A binding site built from helices poses a mixed chemical problem. Its nonpolar side chains favor being covered, but they lie among charged and polar groups that give up water only at a cost, so a binder has to supply both close packing and hydrogen-bond partners. The target here is a YlbF family regulator from Staphylococcus aureus, and the binder is a nanobody. Every structure and binding effect below is a model's prediction, plausible but never measured.

Target sequence: MDTIKTYQQIEAQIHQNQTIKTKMDMLKKHQKQAVNFQNYGKQNALEQSEHTIQSIEAEINTLPIVEQFQTSQYEANQLLKMFVSTMETRLNDHNKAKHSD

Starting nanobody: EVQLVESGGGLVQAGGSLRLSCAASGFDISKRVMTWYRQAPGKEREWVAAIFASGSTSYADSVKGRFTISRDNSKNTVYLQMNSLKPEDTAVYYCNVQRGFFFSGREDYWGQGTQVTVSS

Modelled complex:
């Protein structure tokens, strides 16, 4: 429960972070450029756009708030999967499935 | 140009140890979240461990205290040390790098996987 609340708090901070918004806008701009270069067969320009895109993605991944978000996301997803698995086990105990599915 | 190549899998007795390697090319692992996942037959792929750009680590509950993720930035390689192996650890282990963060809409890069089989 605290894990889910922590995830939600960090998610809200991410959505209000101006540095992230700026980098996401730059990323989208370069992604659109890459599609144009691909459509016009500009292979050298396309490759350069892909390197720029990777650099922007790396910059985003090094932001402290993004690392906190990714950590909380992994932990929250693990907790949710454990909860669903527990519920499925209780249902299966009643019905005892005959087939692997 | 991004490539991830896992190695180090094999057959091991329960209680044994293995060390997996993930050699990366086309990007700098020190700037990215590097992750191990595993998939057992008939099951969904499950998260195992992550190492963040800062060097911080996080683990799934099922492997805490037994598995250690680490990296050597000079070799651009991520490792998974697996100790006290159990038959339920049997799976194909995959190395993963995220593109951006989860809601960016770009697909992650995955390795081809390495088989780990733990006999009882």
């Amino acid at each position: 429960m605290d894990t889910i609340k922590t995830y939600q708090q960090i998610e809200a901070q991410i959505h209000q972070n101006q540095t992230i918004k700026t980098k996401m806008d730059m990323l989208k701009k370069h992604q659109k450029q890459a599609v144009n270069f691909q459509n016009y067969g500009k292979q050298n320009a396309l490759e350069q756009s892909e390197h720029t895109i990777q650099s922007i993605e790396a910059e985003i991944n090094t932001l402290p708030i993004v690392e906190q978000f990714q950590t909380s996301q992994y932990e929250a997803n693990q907790l949710l999967k454990m909860f669903v698995s527990t519920m499925e086990t209780r249902l299966n105990d009643h019905n005892k499935a005959k087939h692997s599915d | 140009e991004v490539q991830l190549v896992e190695s180090g899998g094999g057959l091991v007795q329960a209680g044994g140890s293995l060390r997996l390697s993930c050699a990366a090319s086309g990007f700098d692992i020190s700037k990215r979240v590097m992750t191990w996942y595993r998939q057992a037959p008939g099951k969904e792929r499950e998260w195992v461990a992550a190492i963040f750009a800062s060097g911080s680590t996080s683990y799934a509950d099922s492997v805490k205290g037994r598995f250690t993720i680490s990296r050597d930035n000079s070799k651009n390689t991520v490792y998974l040390q697996m100790n006290s192996l159990k038959p339920e650890d049997t799976a194909v282990y995959y190395c993963n790098v995220q593109r951006g963060f989860f809601f960016s809409g770009r697909e992650d890069y995955w390795g081809q996987g390495t088989q780990v089989t733990v006999s009882s």

Numbering runs sequentially along each chain and follows no antibody scheme. At the start, the nanobody's CDR1, CDR2 and framework gather around target Tyr74, while CDR3 offers phenylalanines to nonpolar residues and arginines to target Glu50 and Glu57. Each trial makes replacements in the baseline, the best design so far, and is compared with it.

The first trial combines Val33Trp in CDR1 with Phe102Tyr in CDR3, and the result is expected to be a much stronger binder. Val33 lay against target Tyr74, whereas the broad tryptophan ring covers target Asn61, Val66 and Gln70. Residue 102 moves from target Gln73 to Met24. The pose shifts, and the backbone of binder Arg99 gains a hydrogen bond to target Asn61. This trial alone cannot divide the credit, and both replacements enter the baseline.

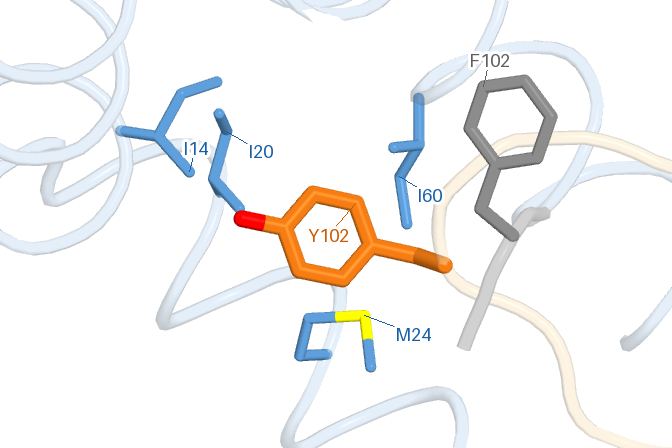
Phe102Tyr near target Ile14, Ile20, Met24 and Ile60, with the old binder laid onto the new pose, the old side chain gray, the new one orange and target residues blue. Each close-up shows one of several predicted models, with close polar atoms joined by dashes; the discussion ignores those that don't recur across predictions.

For Trp33Tyr, the predicted effect is strongly negative. Of tryptophan's three target partners, tyrosine keeps only Gln70, and as the pose shifts, binder Thr35 and Ala50 lose their contacts with target Tyr74. Being aromatic is apparently not enough here, and Trp33 stays.

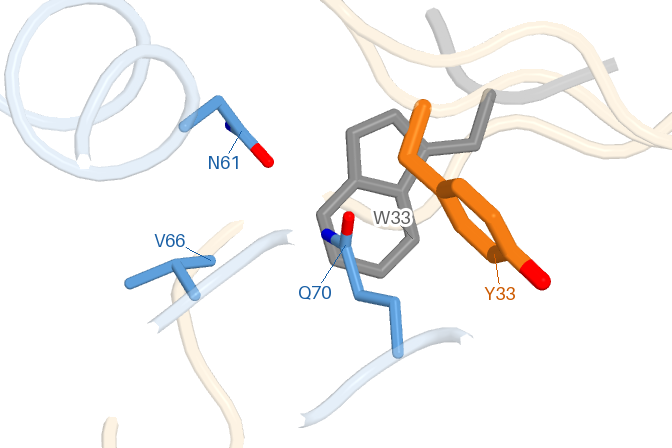
Trp33Tyr with target Asn61, Val66 and Gln70.

Ser58Tyr, in CDR2, is expected to give a weaker binder. Serine both touches target Thr71 and hydrogen-bonds to it, while tyrosine only touches it. The larger ring seems a poor exchange for a short, well-placed hydroxyl, so the baseline stands.

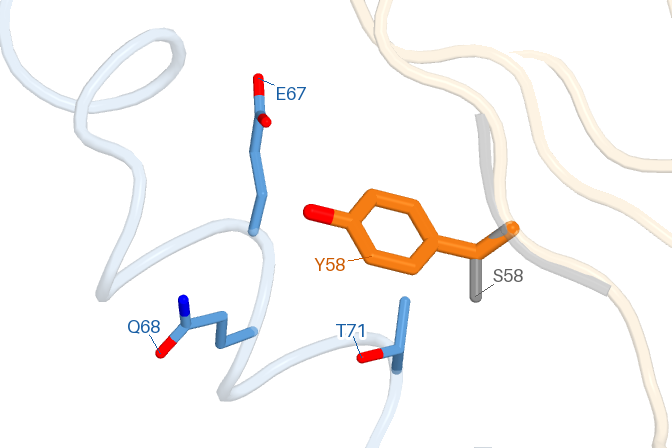
Ser58Tyr with target Glu67, Gln68 and Thr71.

Pairing Ala50Leu in CDR2 with Phe101Leu in CDR3 has a large negative predicted effect. Leu50 rests on target Tyr74 as alanine did, but binder Thr35 loses its hydrogen bond to that residue. Leu101 leaves target Val66 and Phe69 for Met24, Leu27, Glu57 and Ile60. Either crowding at Tyr74 or the loss of the ring could be responsible, and neither replacement is kept.

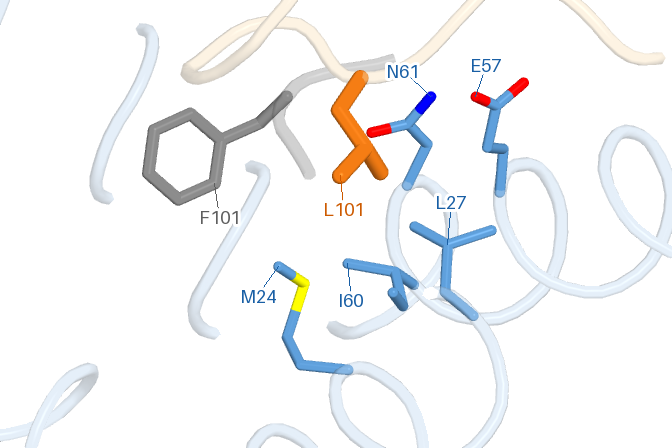
Phe101Leu near target Met24, Leu27, Glu57, Ile60 and Asn61, with the old binder laid onto the new pose.

With Ser58Arg and Phe103Gly together, the nanobody is expected to be a weaker binder. Arginine, like tyrosine before it, touches target Thr71 without the hydrogen bond. Glycine removes the ring that lay against target Glu57 and probably loosens CDR3. Both are plausible costs, and the pair is dropped.

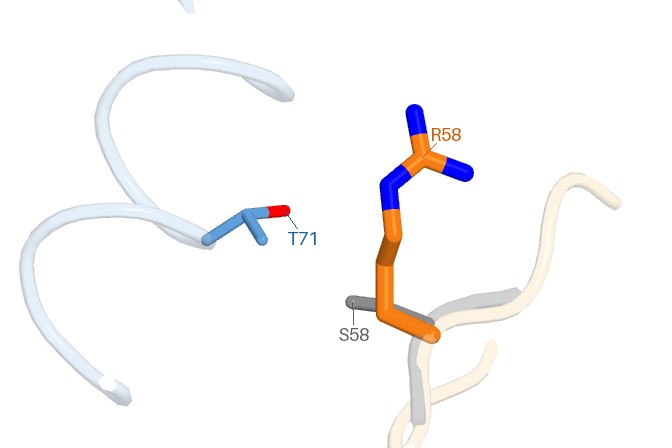
Ser58Arg with target Thr71.

The predicted effect of Phe101Val is negative. Valine gives up target Val66 and Phe69 and settles against Met24, Glu57 and Ile60. The pose shifts, and binder Arg99 loses its salt bridge to target Glu57. This single replacement suggests that nonpolar character alone cannot stand in for the reach and flat face of Phe101, which remains.

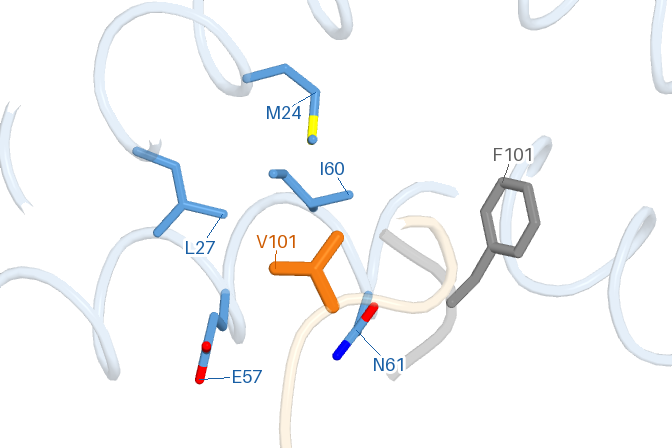
Phe101Val near target Met24, Leu27, Glu57, Ile60 and Asn61, with the old binder laid onto the new pose.

Phe52Thr in CDR2 plus Gln98Leu in CDR3 yields what is expected to be a far weaker binder. In the baseline, Phe52 lies against target Glu67 and Gln70, and Gln98 hydrogen-bonds to target Tyr74, a bond that a leucine side chain cannot make. The model cannot place the variant with confidence, so there are no new contacts to interpret. Both replacements are discarded.

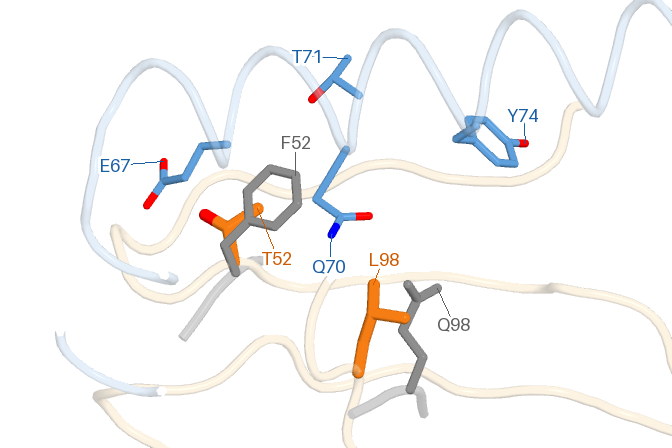
Phe52Thr and Gln98Leu with target Glu67, Gln70, Thr71 and Tyr74.

Trp33Val restores the starting residue, and its predicted effect is negative. Valine only grazes target Gln70 and Tyr74, the pose shifts, and the backbone bond from binder Arg99 to target Asn61 disappears. Since Tyr102 is still present, this isolates a benefit from Trp33, which is retained.

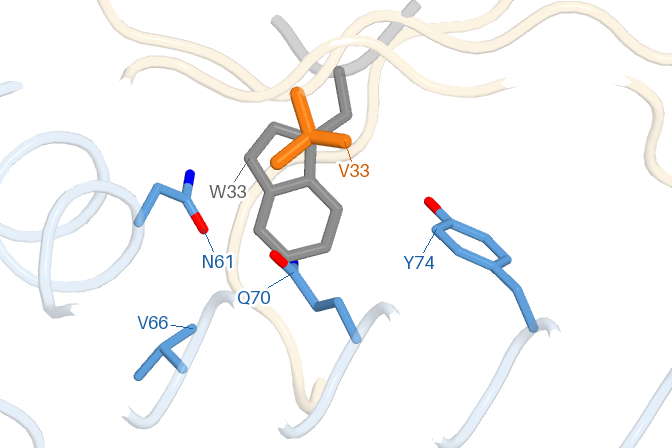
Trp33Val with target Asn61, Val66, Gln70 and Tyr74.

Arg99Glu reverses a charge in CDR3 and is expected to make a weaker binder. Arginine lies along target Glu57 and forms a salt bridge with it, whereas glutamate brings two negative charges close together. Binder Arg106 takes up a bridge to target Glu57, apparently without making up for the repulsion. Arg99 stays.

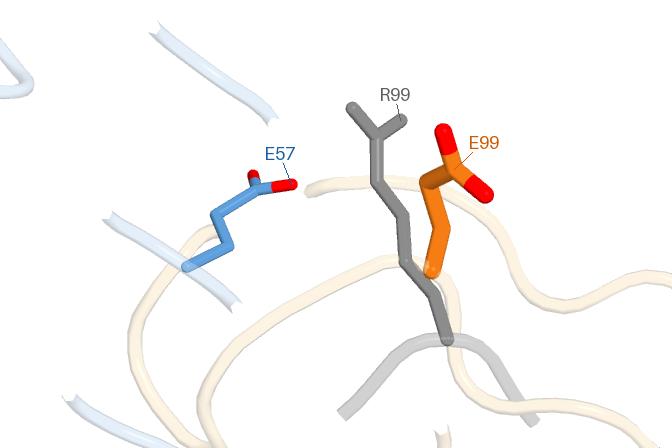
Arg99Glu with target Glu57.

For Ser54Lys in CDR2 together with Phe101Asn, the predicted effect is negative. Lysine keeps serine's contact with target Thr62 but loses the hydrogen bond to target Glu67, so an opposite charge does not guarantee a salt bridge. The polar Asn101 leaves target Val66 and Phe69 and only brushes Glu57, Ile60 and Asn61. The pose also shifts, the two costs cannot be separated, and the baseline is unchanged.

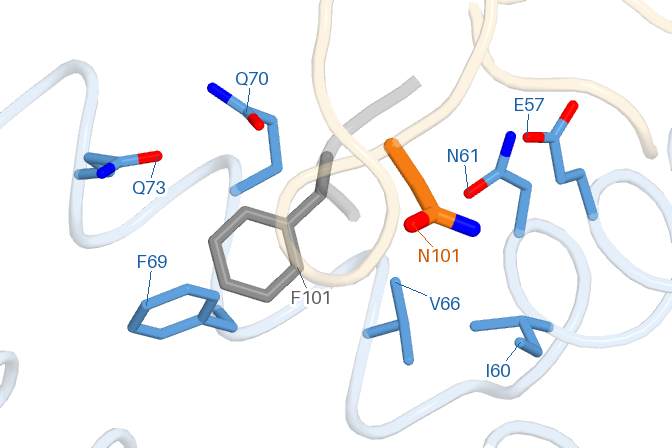
Phe101Asn with target Glu57, Ile60, Asn61, Val66 and Phe69.

A weaker binder is expected from Tyr102Leu. Tyrosine rests on target Met24, while leucine scarcely reaches target Ile14, and the backbone of binder Trp47 loses a hydrogen bond to target Gln78. Leucine may be too short for this spot, and it has no hydroxyl. Tyr102 is kept.

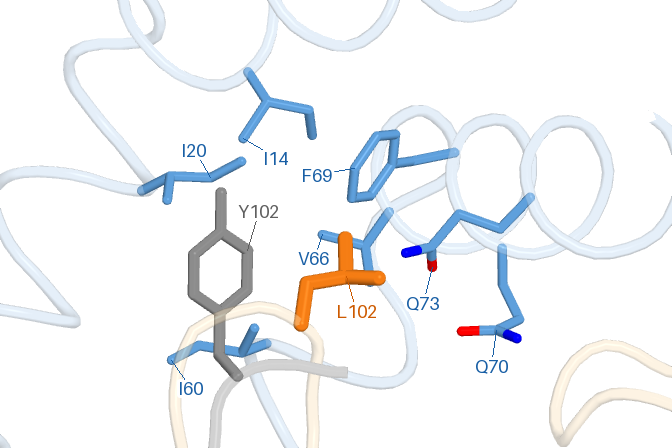
Tyr102Leu with target Ile14, Ile20, Ile60, Val66 and Phe69.

Arg99Asn with Phe103Arg moves a positive charge along CDR3, and the predicted effect is negative. Both original residues touched target Glu57, and neither new one makes a lasting contact with the target. The charge seems useful only where it can reach its partner, although the lost ring may matter too. Neither replacement is carried forward.

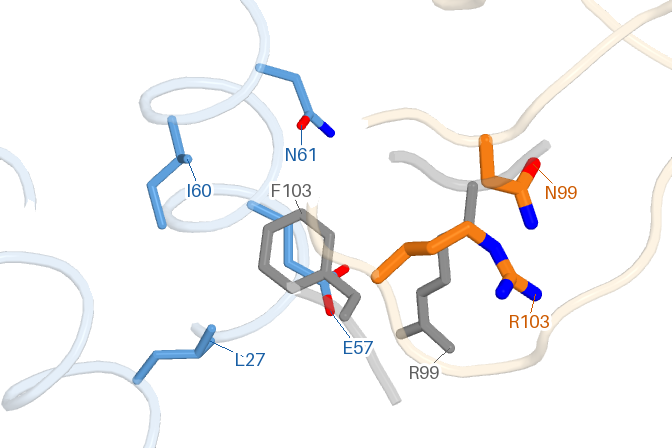
Arg99Asn and Phe103Arg with target Leu27, Glu57, Ile60 and Asn61.

The variant carrying Trp33Leu and, in CDR2, Tyr59Arg is expected to be a weaker binder. Leucine sits on target Gln70 and Tyr74 but abandons Asn61 and Val66, and the shifted pose lacks the salt bridge from binder Arg99 to target Glu57. Residue 59 has no stable target contact before or after. That points toward position 33 without isolating it, and the pair is set aside.

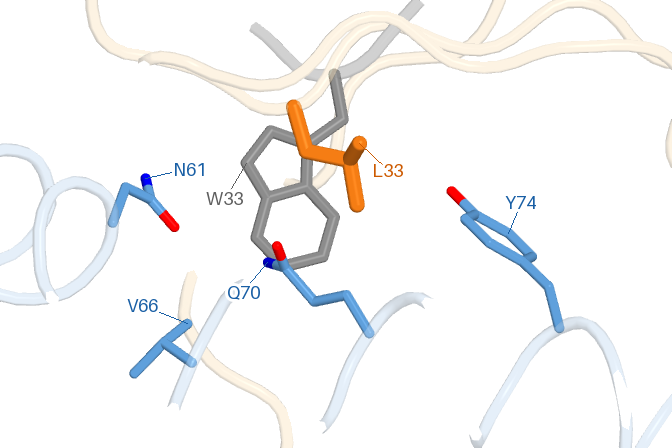
Trp33Leu with target Asn61, Val66, Gln70 and Tyr74.

Phe103Leu and Ser104Asp, adjacent in CDR3, have a negative predicted effect. Leucine retains little of the ring's contact with target Glu57, and residue 104 holds no steady contact in either form. Adding an acid to a loop that faces glutamates may also hurt, though no contact shows this. The baseline holds.

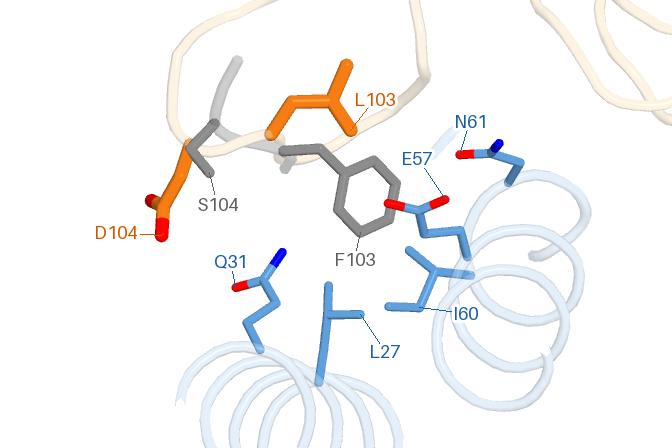
Phe103Leu and Ser104Asp with target Leu27, Gln31, Glu57, Ile60 and Asn61.

Arg32Tyr, in CDR1, is expected to produce a stronger binder. Arg32 formed a salt bridge with target Glu57 in the starting design, but has no persistent contact in this baseline. Tyrosine lies against that glutamate and hydrogen-bonds to it. The pose shifts, and the backbones of binder Gly26 and Lys31 gain bonds to target Gln54 and Asn61, respectively. These gains seem to outweigh the losses, which include the bond from binder Gln98 to target Tyr74. Tyr32 joins the baseline.

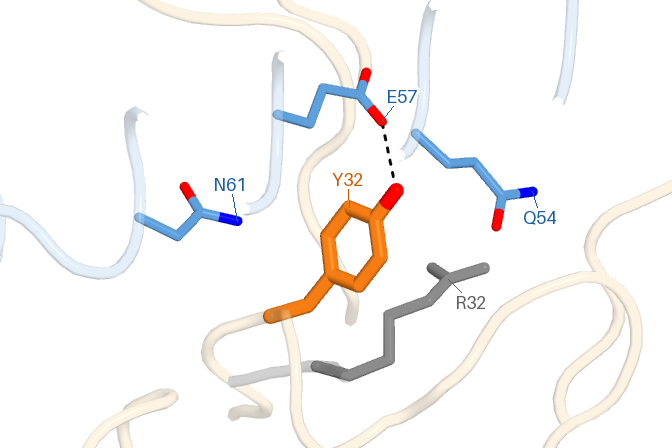
Arg32Tyr with target Gln54, Glu57 and Asn61.

With Phe52Ala, the predicted effect is positive. The phenylalanine now covers target Glu67, Gln70, Thr71 and Tyr74, and alanine touches only Glu67. However, binder Trp33 moves off target Asn61 and Val66 onto Glu67 and Tyr74, and binder Gln98 regains its bond to target Tyr74. Removing one ring probably makes room for the other. The earlier result with Thr52 came with Leu98 and a different baseline, so it did not show that this ring was needed. Ala52 is carried forward.

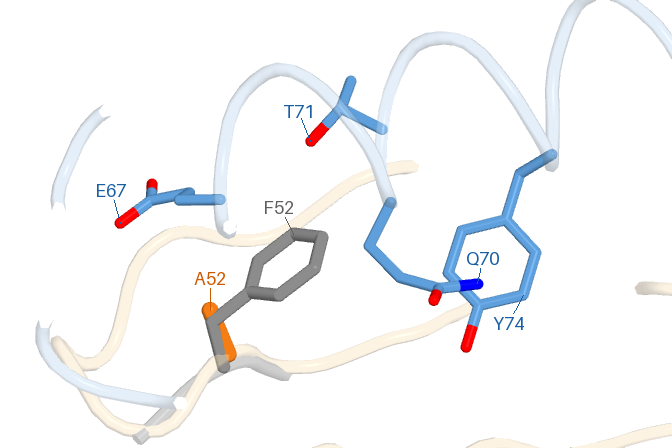
Phe52Ala with target Glu67, Gln70, Thr71 and Tyr74.

Arg99Tyr combined with Gly100Ile is expected to give a much weaker binder. Arginine bridges both target Glu50 and Glu57 in this baseline, while tyrosine makes only glancing contact with Glu57. Isoleucine loses glycine's backbone bond to target Glu57 and hardly meets Ile60 and Asn61. Binder Phe101 also slips off target Ile14 and Val66. Lost charge and a stiffer loop could each contribute, and both replacements are rejected.

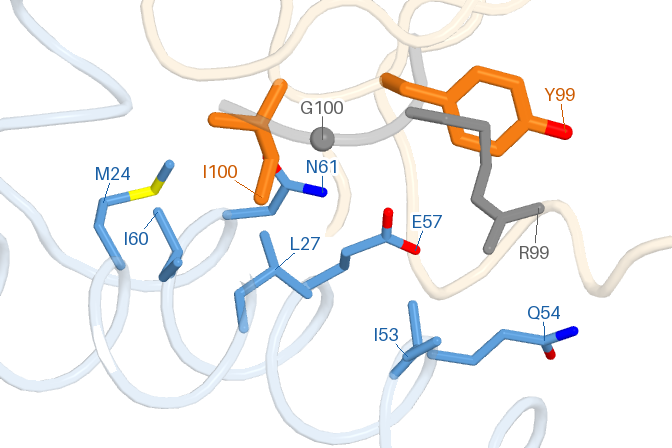
Arg99Tyr and Gly100Ile with target Ile53, Gln54, Glu57, Ile60 and Asn61.

Tyr102Phe removes a single hydroxyl, and the predicted effect is negative. By now tyrosine hydrogen-bonds to target Glu11 and His15 and also contacts Ile14, Met24 and Phe69. Phenylalanine keeps only Phe69. The hydroxyl appears to fix the ring in place by pairing with polar groups beside the nonpolar patch, so Tyr102 remains.

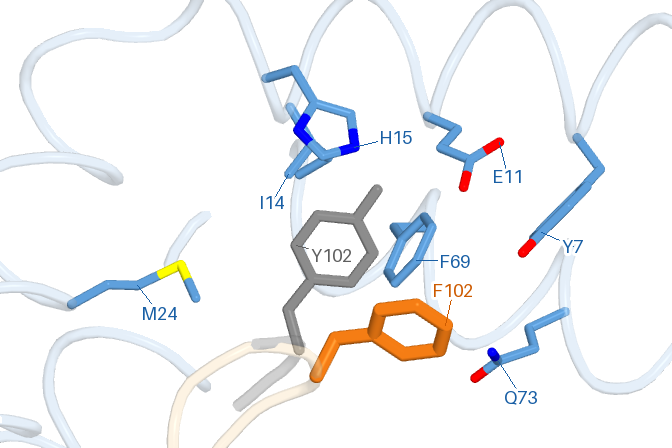
Tyr102Phe with target Glu11, Ile14, His15, Met24 and Phe69.

The best design overall carries Arg32Tyr, Val33Trp, Phe52Ala and Phe102Tyr. It has a confidently modelled interface and is expected to be a much stronger binder than the starting nanobody.

Final nanobody: EVQLVESGGGLVQAGGSLRLSCAASGFDISKYWMTWYRQAPGKEREWVAAIAASGSTSYADSVKGRFTISRDNSKNTVYLQMNSLKPEDTAVYYCNVQRGFYFSGREDYWGQGTQVTVSS

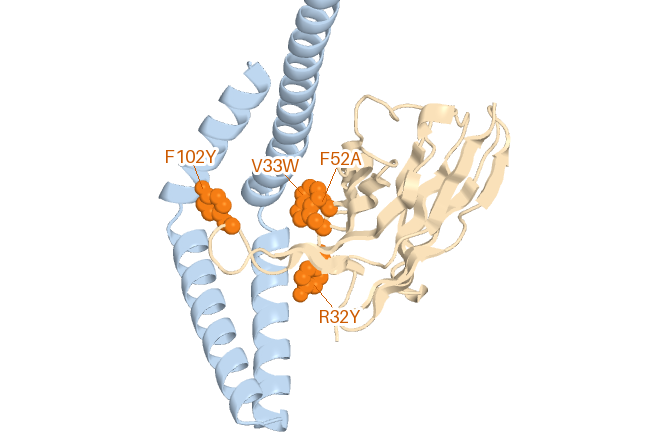
The whole final complex, with the target pale blue, the binder pale orange and the side chains that differ from the start as orange spheres.

For this target, the predictions favor a binder that serves three areas. The nonpolar patch of target Ile14, Ile20, Met24, Ile60, Val66 and Phe69 takes aromatic rings: phenylalanine at binder position 101, and tyrosine at 102 to reach the polar rim. The acidic stretch at target Glu50 and Glu57 suits arginine at 99 and tyrosine at 32, with Gly100 lending its backbone. Around target Glu67, Gln70 and Tyr74, the preference is tryptophan at 33 with a small alanine at 52, supported by hydrogen bonds from binder Thr35, Ser54 and Gln98.

The predictions disfavor smaller residues at binder positions 33, 101 and 102, the loss or reversal of charge at 99, and bulky residues at 58. They also caution against adding bulk or charge without a partner in reach, since a side chain here appears most useful when it finds its own contacts and leaves room for its neighbors to make theirs.